A phenylalanine stands out at this site on a bacterial DUF6892 domain-containing protein. It sits in a loop with a tyrosine, a proline and a tryptophan, on a surface otherwise rich in aspartate and glutamate.

Target sequence: MDKPTQFQDFNFKLAVIQVLMYEQELLQPAFSLRAFAKTYQGRRIDIEKDGYDIIPEVRDYFLALEIPAALLTQVEEIYQDGGDDIYHHLYPFWDGEDETFTITSTADLALLPNLRKMTLFYDDREEMIAQFQAQGIETDYC

Starting design, a 92-residue minibinder: MTPAERRRRRRANRELNRRRRGAFRPLARSGGWDRLSPEQREALEAARDRVDAFRRDPSVPPPPFDEEALEAWLAGDPVLRRAYEEGRRARR

The binder meets the target with an arginine-rich first helix, a short loop and a second helix. All structures here are predicted, and every reported effect is computed from the modelled interface rather than measured. Each step mutates the current lead, at first the starting design, and is compared with it.

## Step 1: E45N

E45N ranks lower than the starting design. Binder Glu45, in helix 2, only grazes target Glu48, yet with asparagine there the complex has no reliable predicted arrangement. So faint a contact does not explain the drop, though asparagine's weaker preference for helices may contribute.

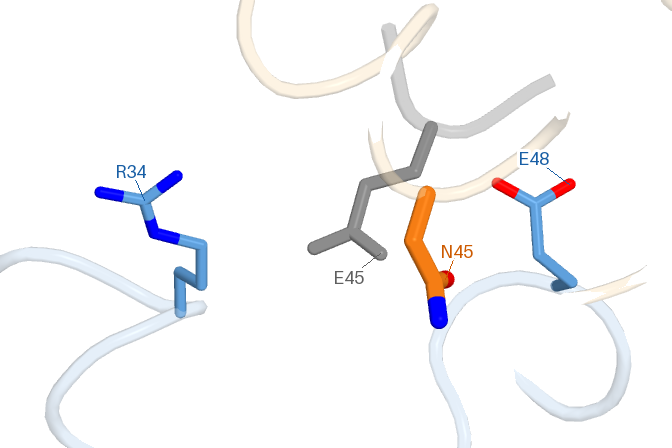
E45N near target Arg34 and Glu48, with the old side chain in gray, the new one in orange and target residues in blue. Throughout, dashed lines are the polar contacts of just the one model drawn; a bond that most other predictions lack is treated as absent in the text.

## Step 2: R41N

The calculation disfavors R41N. Binder Arg41, in helix 2, forms a salt bridge with target Asp46, while also lying near the like charge of target Arg44. The variant cannot be placed with confidence, plausibly because short, neutral asparagine cannot replace the bridge.

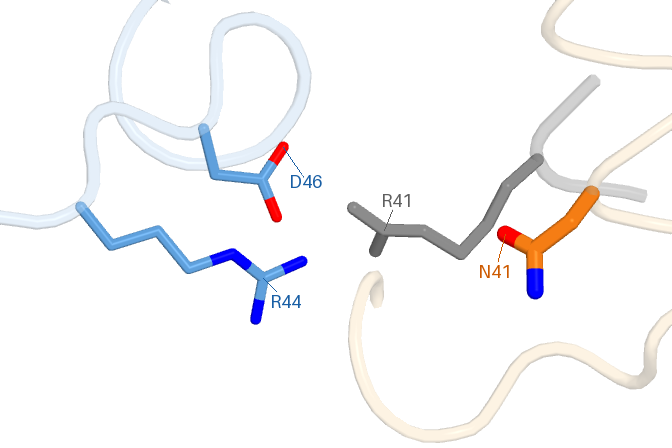
R41N laid onto the earlier design's pose, with target Arg44 and Asp46.

## Step 3: N17K/R20I

N17K/R20I ranks far lower. In helix 1, Asn17 lightly brushes target His88, Pro92 and Trp94, while Arg20 pairs with target Glu48 and rests against Phe93. No dependable pose remains. Isoleucine cannot make that salt bridge, but either mutation could be responsible, and both are dropped.

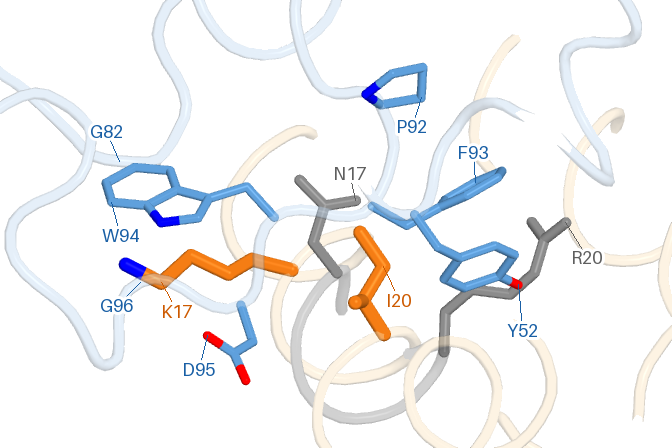
N17K/R20I with target Tyr52, Gly82 and the loop from Pro92 to Gly96.

## Step 4: W33Y

W33Y leaves the ranking about level. Trp33, in the binder's loop, lies against target Glu48 and Lys49, and tyrosine keeps only the Lys49 contact. A smaller ring appears to be enough here, but with no gain the starting design remains the current lead.

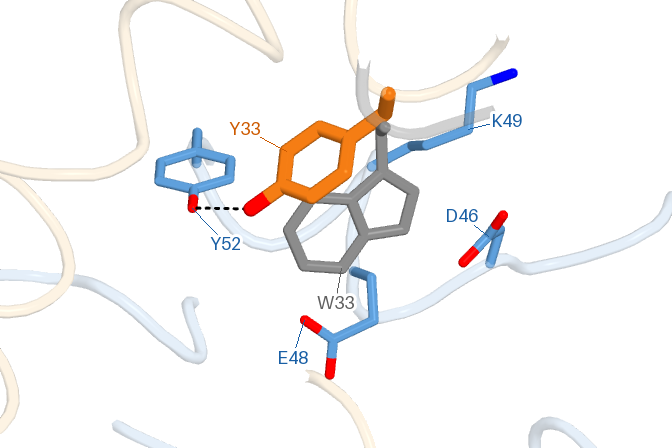
W33Y with target Asp46, Glu48, Lys49 and Tyr52.

## Step 5: D52E

D52E ranks higher and becomes the current lead. Neither aspartate nor glutamate at this helix 2 position holds a steady contact with the target in this comparison. Elsewhere, binder Arg18 gains packing against target Asp95. The effect may be indirect, and the contacts offer no clear cause.

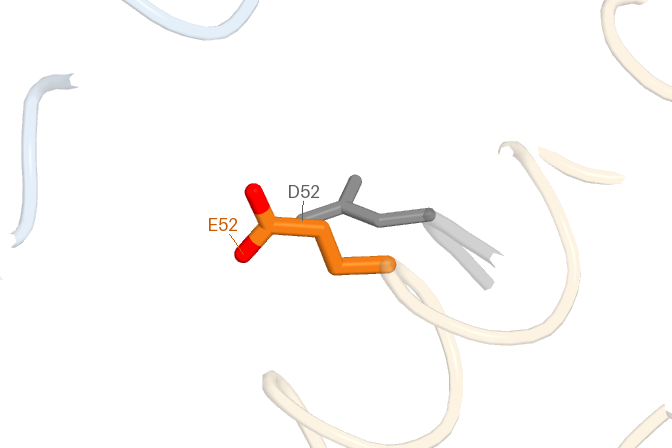
D52E, with no target residue close enough to be drawn.

## Step 6: R25W

R25W is disfavored by the calculation. At this helix 1 position, arginine and tryptophan both lean on target Tyr52, but in the variant binder Arg21 loses its packing on target Phe93. The rigid indole may disturb its neighbors, and it also removes a positive charge facing an acidic surface.

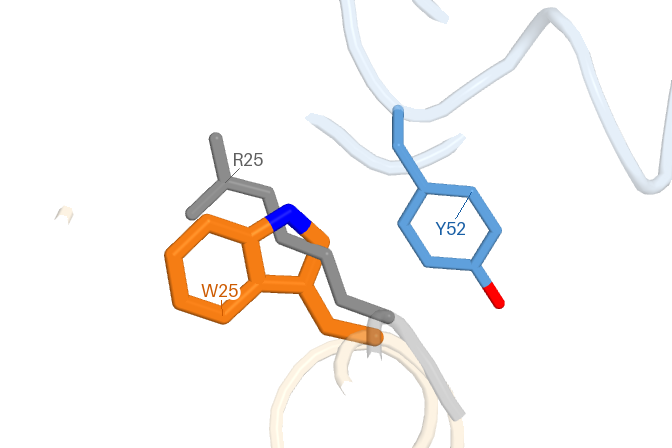
R25W beside target Tyr52.

## Step 7: R55L

With R55L the design ranks higher, and the mutation is carried forward. Arg55 in helix 2 has a salt bridge with target Asp85, whereas leucine makes no lasting contact. Binder Asp34 also loses its bridge to target Lys49.

In exchange, binder Asn17 packs on target Phe93 and hydrogen-bonds to the Trp94 backbone, and binder Arg21 bonds to the backbone of target Tyr52. This suggests that a better seating of helix 1 can outweigh lost charge pairs.

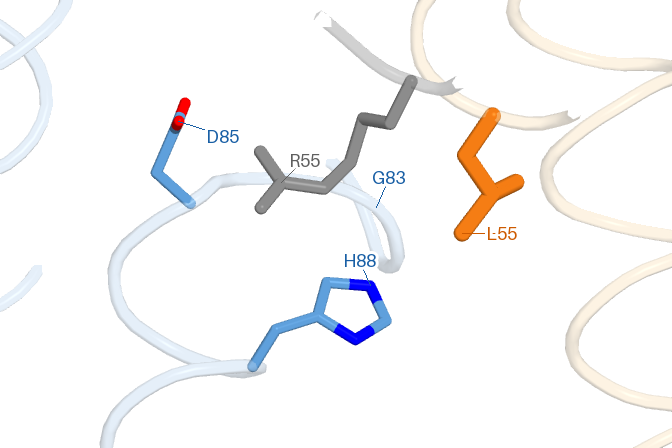
R55L with target Gly83, Asp85 and His88.

## Step 8: N13F

The calculation favors N13F, which joins the current lead. Asn13 in helix 1 hardly reaches target His88, while phenylalanine packs against both His88 and Gly83. Glycine leaves its backbone exposed, which probably suits a flat ring. The bridge from binder Asp34 to target Lys49 returns, although Arg18 loses packing on target Glu97 and Arg21 loses its bond to the target Tyr52 backbone.

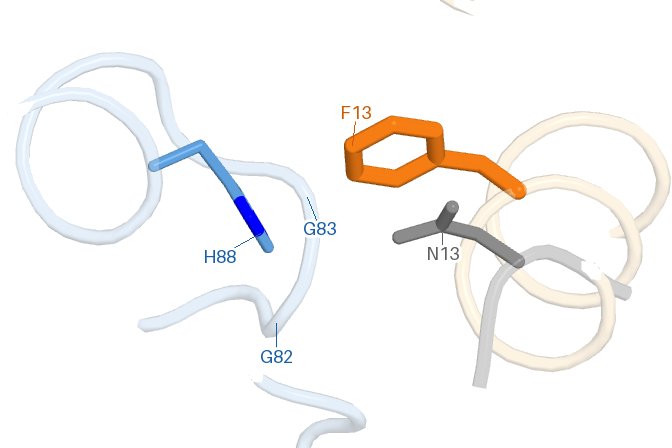
N13F with target Gly82, Gly83 and His88.

## Step 9: W33D

W33D ranks far below the current lead. The binder's tryptophan covers target Glu48 and Lys49, and with aspartate the predicted placement becomes uncertain. Aspartate offers little surface for packing and could repel Glu48, which may outweigh any attraction to Lys49.

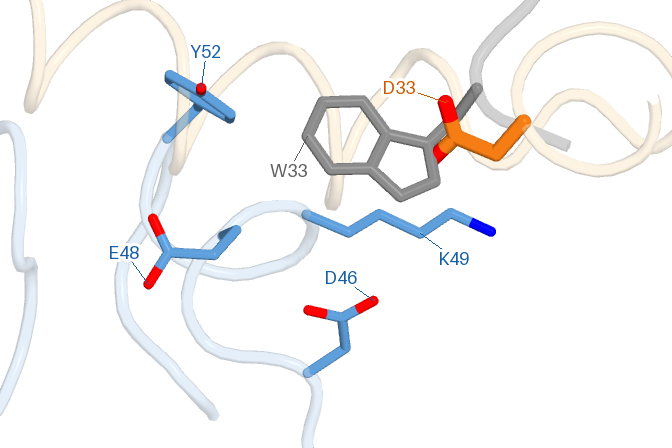
W33D laid onto the earlier design's pose, with target Asp46, Glu48, Lys49 and Tyr52.

## Step 10: W33R

W33R is strongly disfavored as well. Once more the packing on target Glu48 and Lys49 gives way to an unreliable pose. Since either charge does badly and tyrosine is tolerated, the position seems to need an uncharged side chain that can lie along the hydrocarbon stem of Lys49.

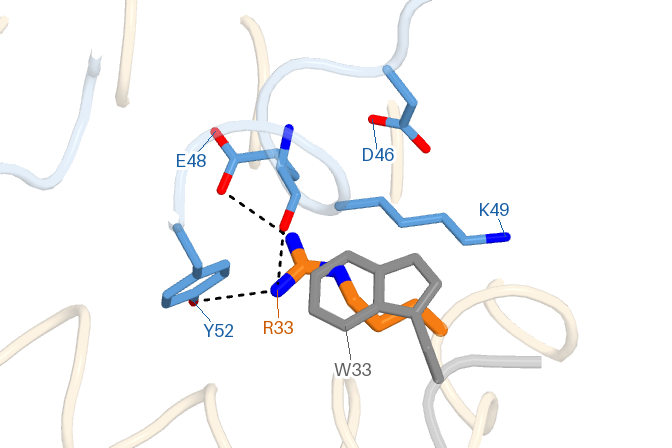
W33R with target Asp46, Glu48, Lys49 and Tyr52.

## Step 11: R10K/W33M

R10K/W33M ranks higher, and both mutations are kept. In helix 1, Lys10 preserves arginine's packing on target Asp81 and Gly83, and trades a hydrogen bond to the Gly83 backbone for a salt bridge with Asp84. Met33 touches only target Lys49, as tyrosine does, so a ring appears unnecessary.

Binder Arg7 gains packing on target Tyr79, while Arg21 and Ala28 lose packing on target Tyr52 and Lys49, respectively. The two mutations' contributions cannot be separated.

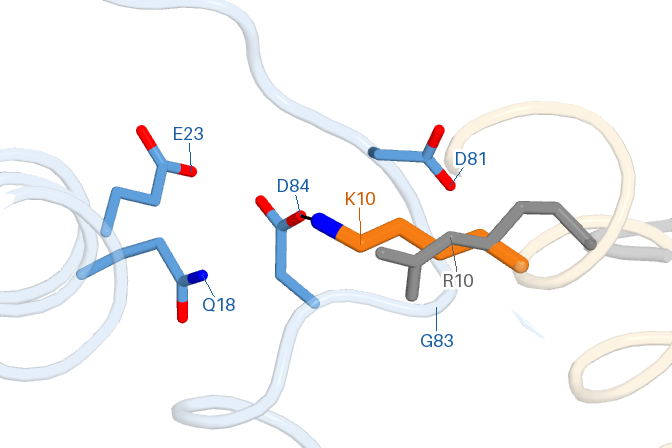
R10K with target Gln18, Glu23, Asp81, Gly83 and Asp84.

## Step 12: A47F

A47F makes no appreciable difference to the ranking and is not kept. Neither alanine nor phenylalanine at this helix 2 position engages the target consistently, so the added hydrophobic surface seems to have no partner there.

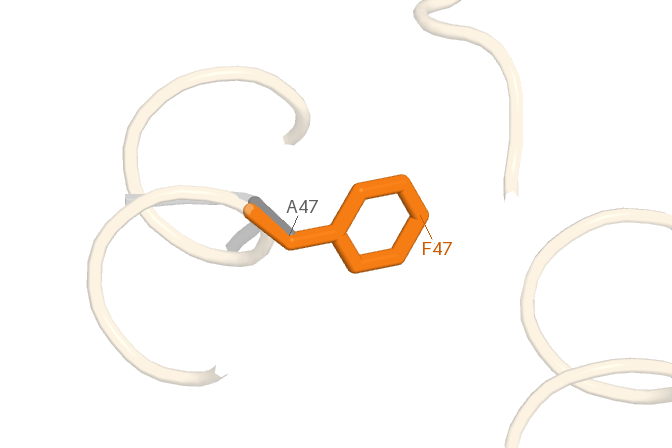
A47F, with no target residue within drawing range.

## Step 13: A53E/A69Q

A53E/A69Q ranks on a par with the current lead, which stays unchanged. Binder positions 53 in helix 2 and 69 in helix 3 lack stable target contacts before and after, which probably explains why larger, polar side chains are tolerated.

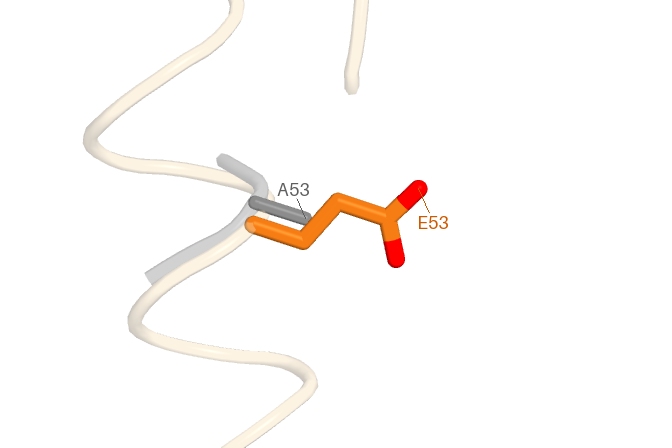
A53E, with no target residue near enough to show.

## Step 14: R8E

The calculation is indifferent to R8E, and Arg8 stays. Although it belongs to helix 1, this position makes no persistent target contact with either charge. Positive charge evidently is not needed everywhere along the helix, even against an acidic target.

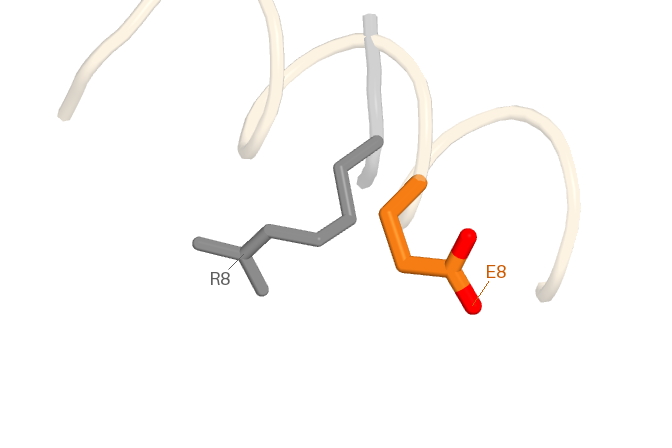
R8E, with no target residue close enough to appear.

## Step 15: F24Y/A53E/A72R

F24Y/A53E/A72R is favored by the calculation and becomes the current lead. In helix 1, Tyr24 packs on target Tyr52 just as phenylalanine does, now with a hydroxyl on the ring. Glu53 in helix 2 and Arg72 in helix 3 have no steady target partners. A53E brings no gain alongside A69Q in step 13, which hints at the other two mutations, but none is tested alone and the contacts leave the improvement unexplained.

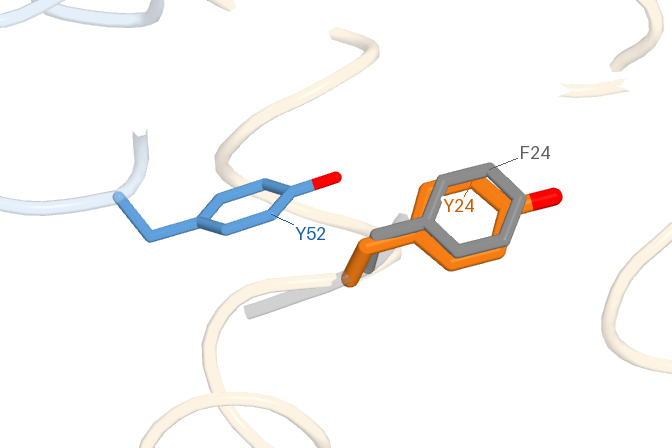
F24Y beside target Tyr52.

## Step 16: R21Y/E45L/L55M

R21Y/E45L/L55M ranks far lower. Arg21 in helix 1 hydrogen-bonds to target Tyr91, packs on Phe93 and Asp95, and forms a salt bridge with Asp95. Tyrosine retains only packing, on target Tyr52 and Phe93. In helix 2, Leu45 lies against target Glu48 as glutamate does, and Met55 just reaches target Gly83.

Binder Arg20 and Arg25 both lose hydrogen bonds to target Tyr52, while Lys10 gains a bridge to target Glu23 and packing on Asp84. The loss of Arg21's polar network is a likely cause, though the other mutations may share in it.

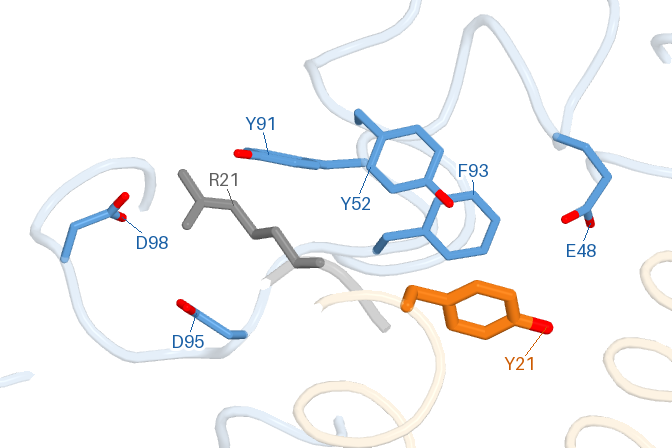
R21Y with target Glu48, Tyr52, Tyr91, Phe93, Asp95 and Asp98.

## Step 17: R41W

The calculation disfavors R41W. Binder Arg41 bridges to target Asp46 and packs on Glu48, whereas tryptophan spreads over Asp46, Glu48 and Lys49 with no charge pairing. Binder Met33 and Asp34 lose their packing on Lys49, and Asn17 loses a hydrogen bond to the target Pro92 backbone. Together with R41N, this points to a need for positive charge that bulk does not satisfy.

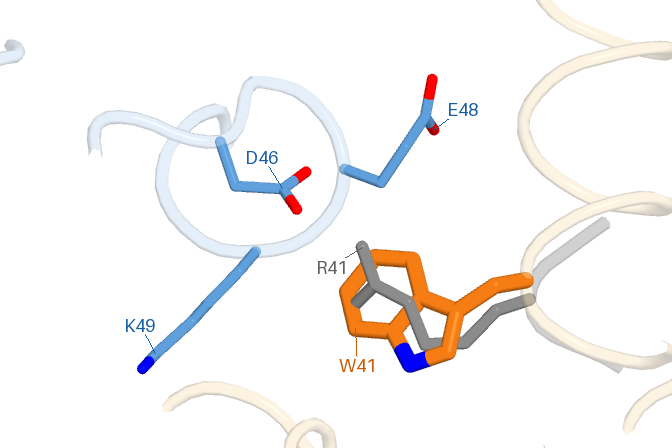
R41W with target Asp46, Glu48 and Lys49.

## Step 18: R7F/R21H/L44I

R7F/R21H/L44I ranks below the current lead. In helix 1, Phe7 only skims target Tyr79 and Asp81, where arginine packs on Tyr79. His21 hydrogen-bonds to target Tyr91 and Asp95 and packs on both and on Phe93, but lacks the Asp95 salt bridge. In helix 2, Ile44 sits more firmly against target Glu48 than leucine does.

Binder Asn17 also loses its bond to the target Trp94 backbone, and Arg41 comes near the like-charged target Arg44. The missing bridge at position 21 echoes step 16, but again no mutation is isolated.

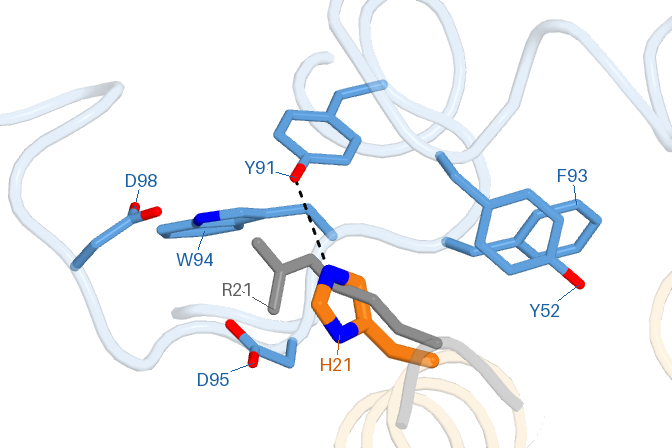
R21H with target Tyr52, Tyr91, Phe93, Trp94, Asp95 and Asp98.

## Step 19: E52D

E52D, which reverses step 5, ranks about the same, so glutamate stays. By now binder Glu52 forms a salt bridge with target Arg34, and aspartate makes it too. Either acid serves in this setting, so the earlier advantage of glutamate may depend on the surrounding sequence.

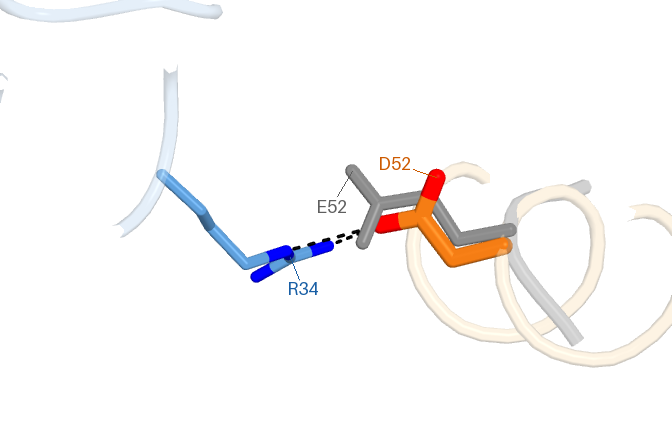
E52D beside target Arg34.

## The final design

The best design overall is the lead from step 15, carrying R10K/N13F/F24Y/W33M/D52E/A53E/R55L/A72R. It ranks far higher than the starting design, and its interface is predicted with confidence.

Final sequence: MTPAERRRRKRAFRELNRRRRGAYRPLARSGGMDRLSPEQREALEAARDRVEEFLRDPSVPPPPFDEEALERWLAGDPVLRRAYEEGRRARR

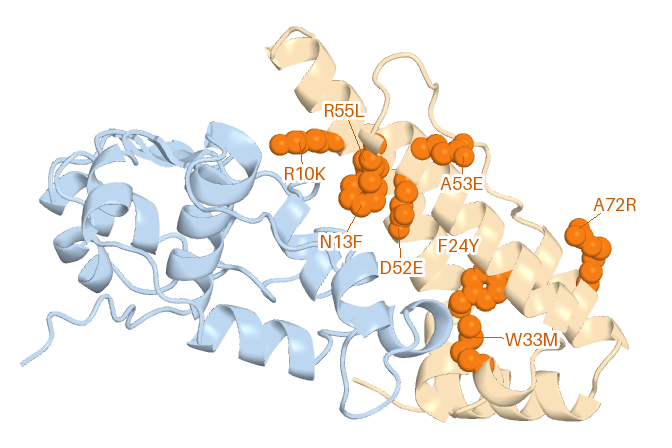
The whole final complex, with the target in pale blue, the binder in pale orange and side chains that differ from the start as orange spheres.

## What the target wants

The predictions favor a first helix that pairs long, positive side chains with the target's acids: Lys10 with Asp84, Arg14 with Asp81, Arg18 with Glu97, Arg20 with Glu48, Arg21 with Asp95 and Arg25 with Asp53. Binder Arg20, Arg21 and Asn17 also gather around target Phe93, with Asn17 hydrogen-bonding to the backbone on either side. Several of these roles rest on modelled contacts or combined mutations only.

Among the charges, the favored design places a phenylalanine at position 13 against target Gly83 and His88, and a ring at 24 against target Tyr52. Loop position 33 suits a sizable, uncharged side chain lying on target Lys49. In helix 2, the predictions favor arginine at 41 for target Asp46, glutamate over asparagine at 45, and leucine over arginine at 55, while the acids at 49 and 52 pair with target Arg34.

The calculation argues against aspartate or arginine at 33, asparagine or tryptophan at 41, and tryptophan at 25. Every variant that replaces Arg20 or Arg21 also ranks lower. Changes tried at positions with no steady target contact, such as 8, 47 and 69, have little predicted effect.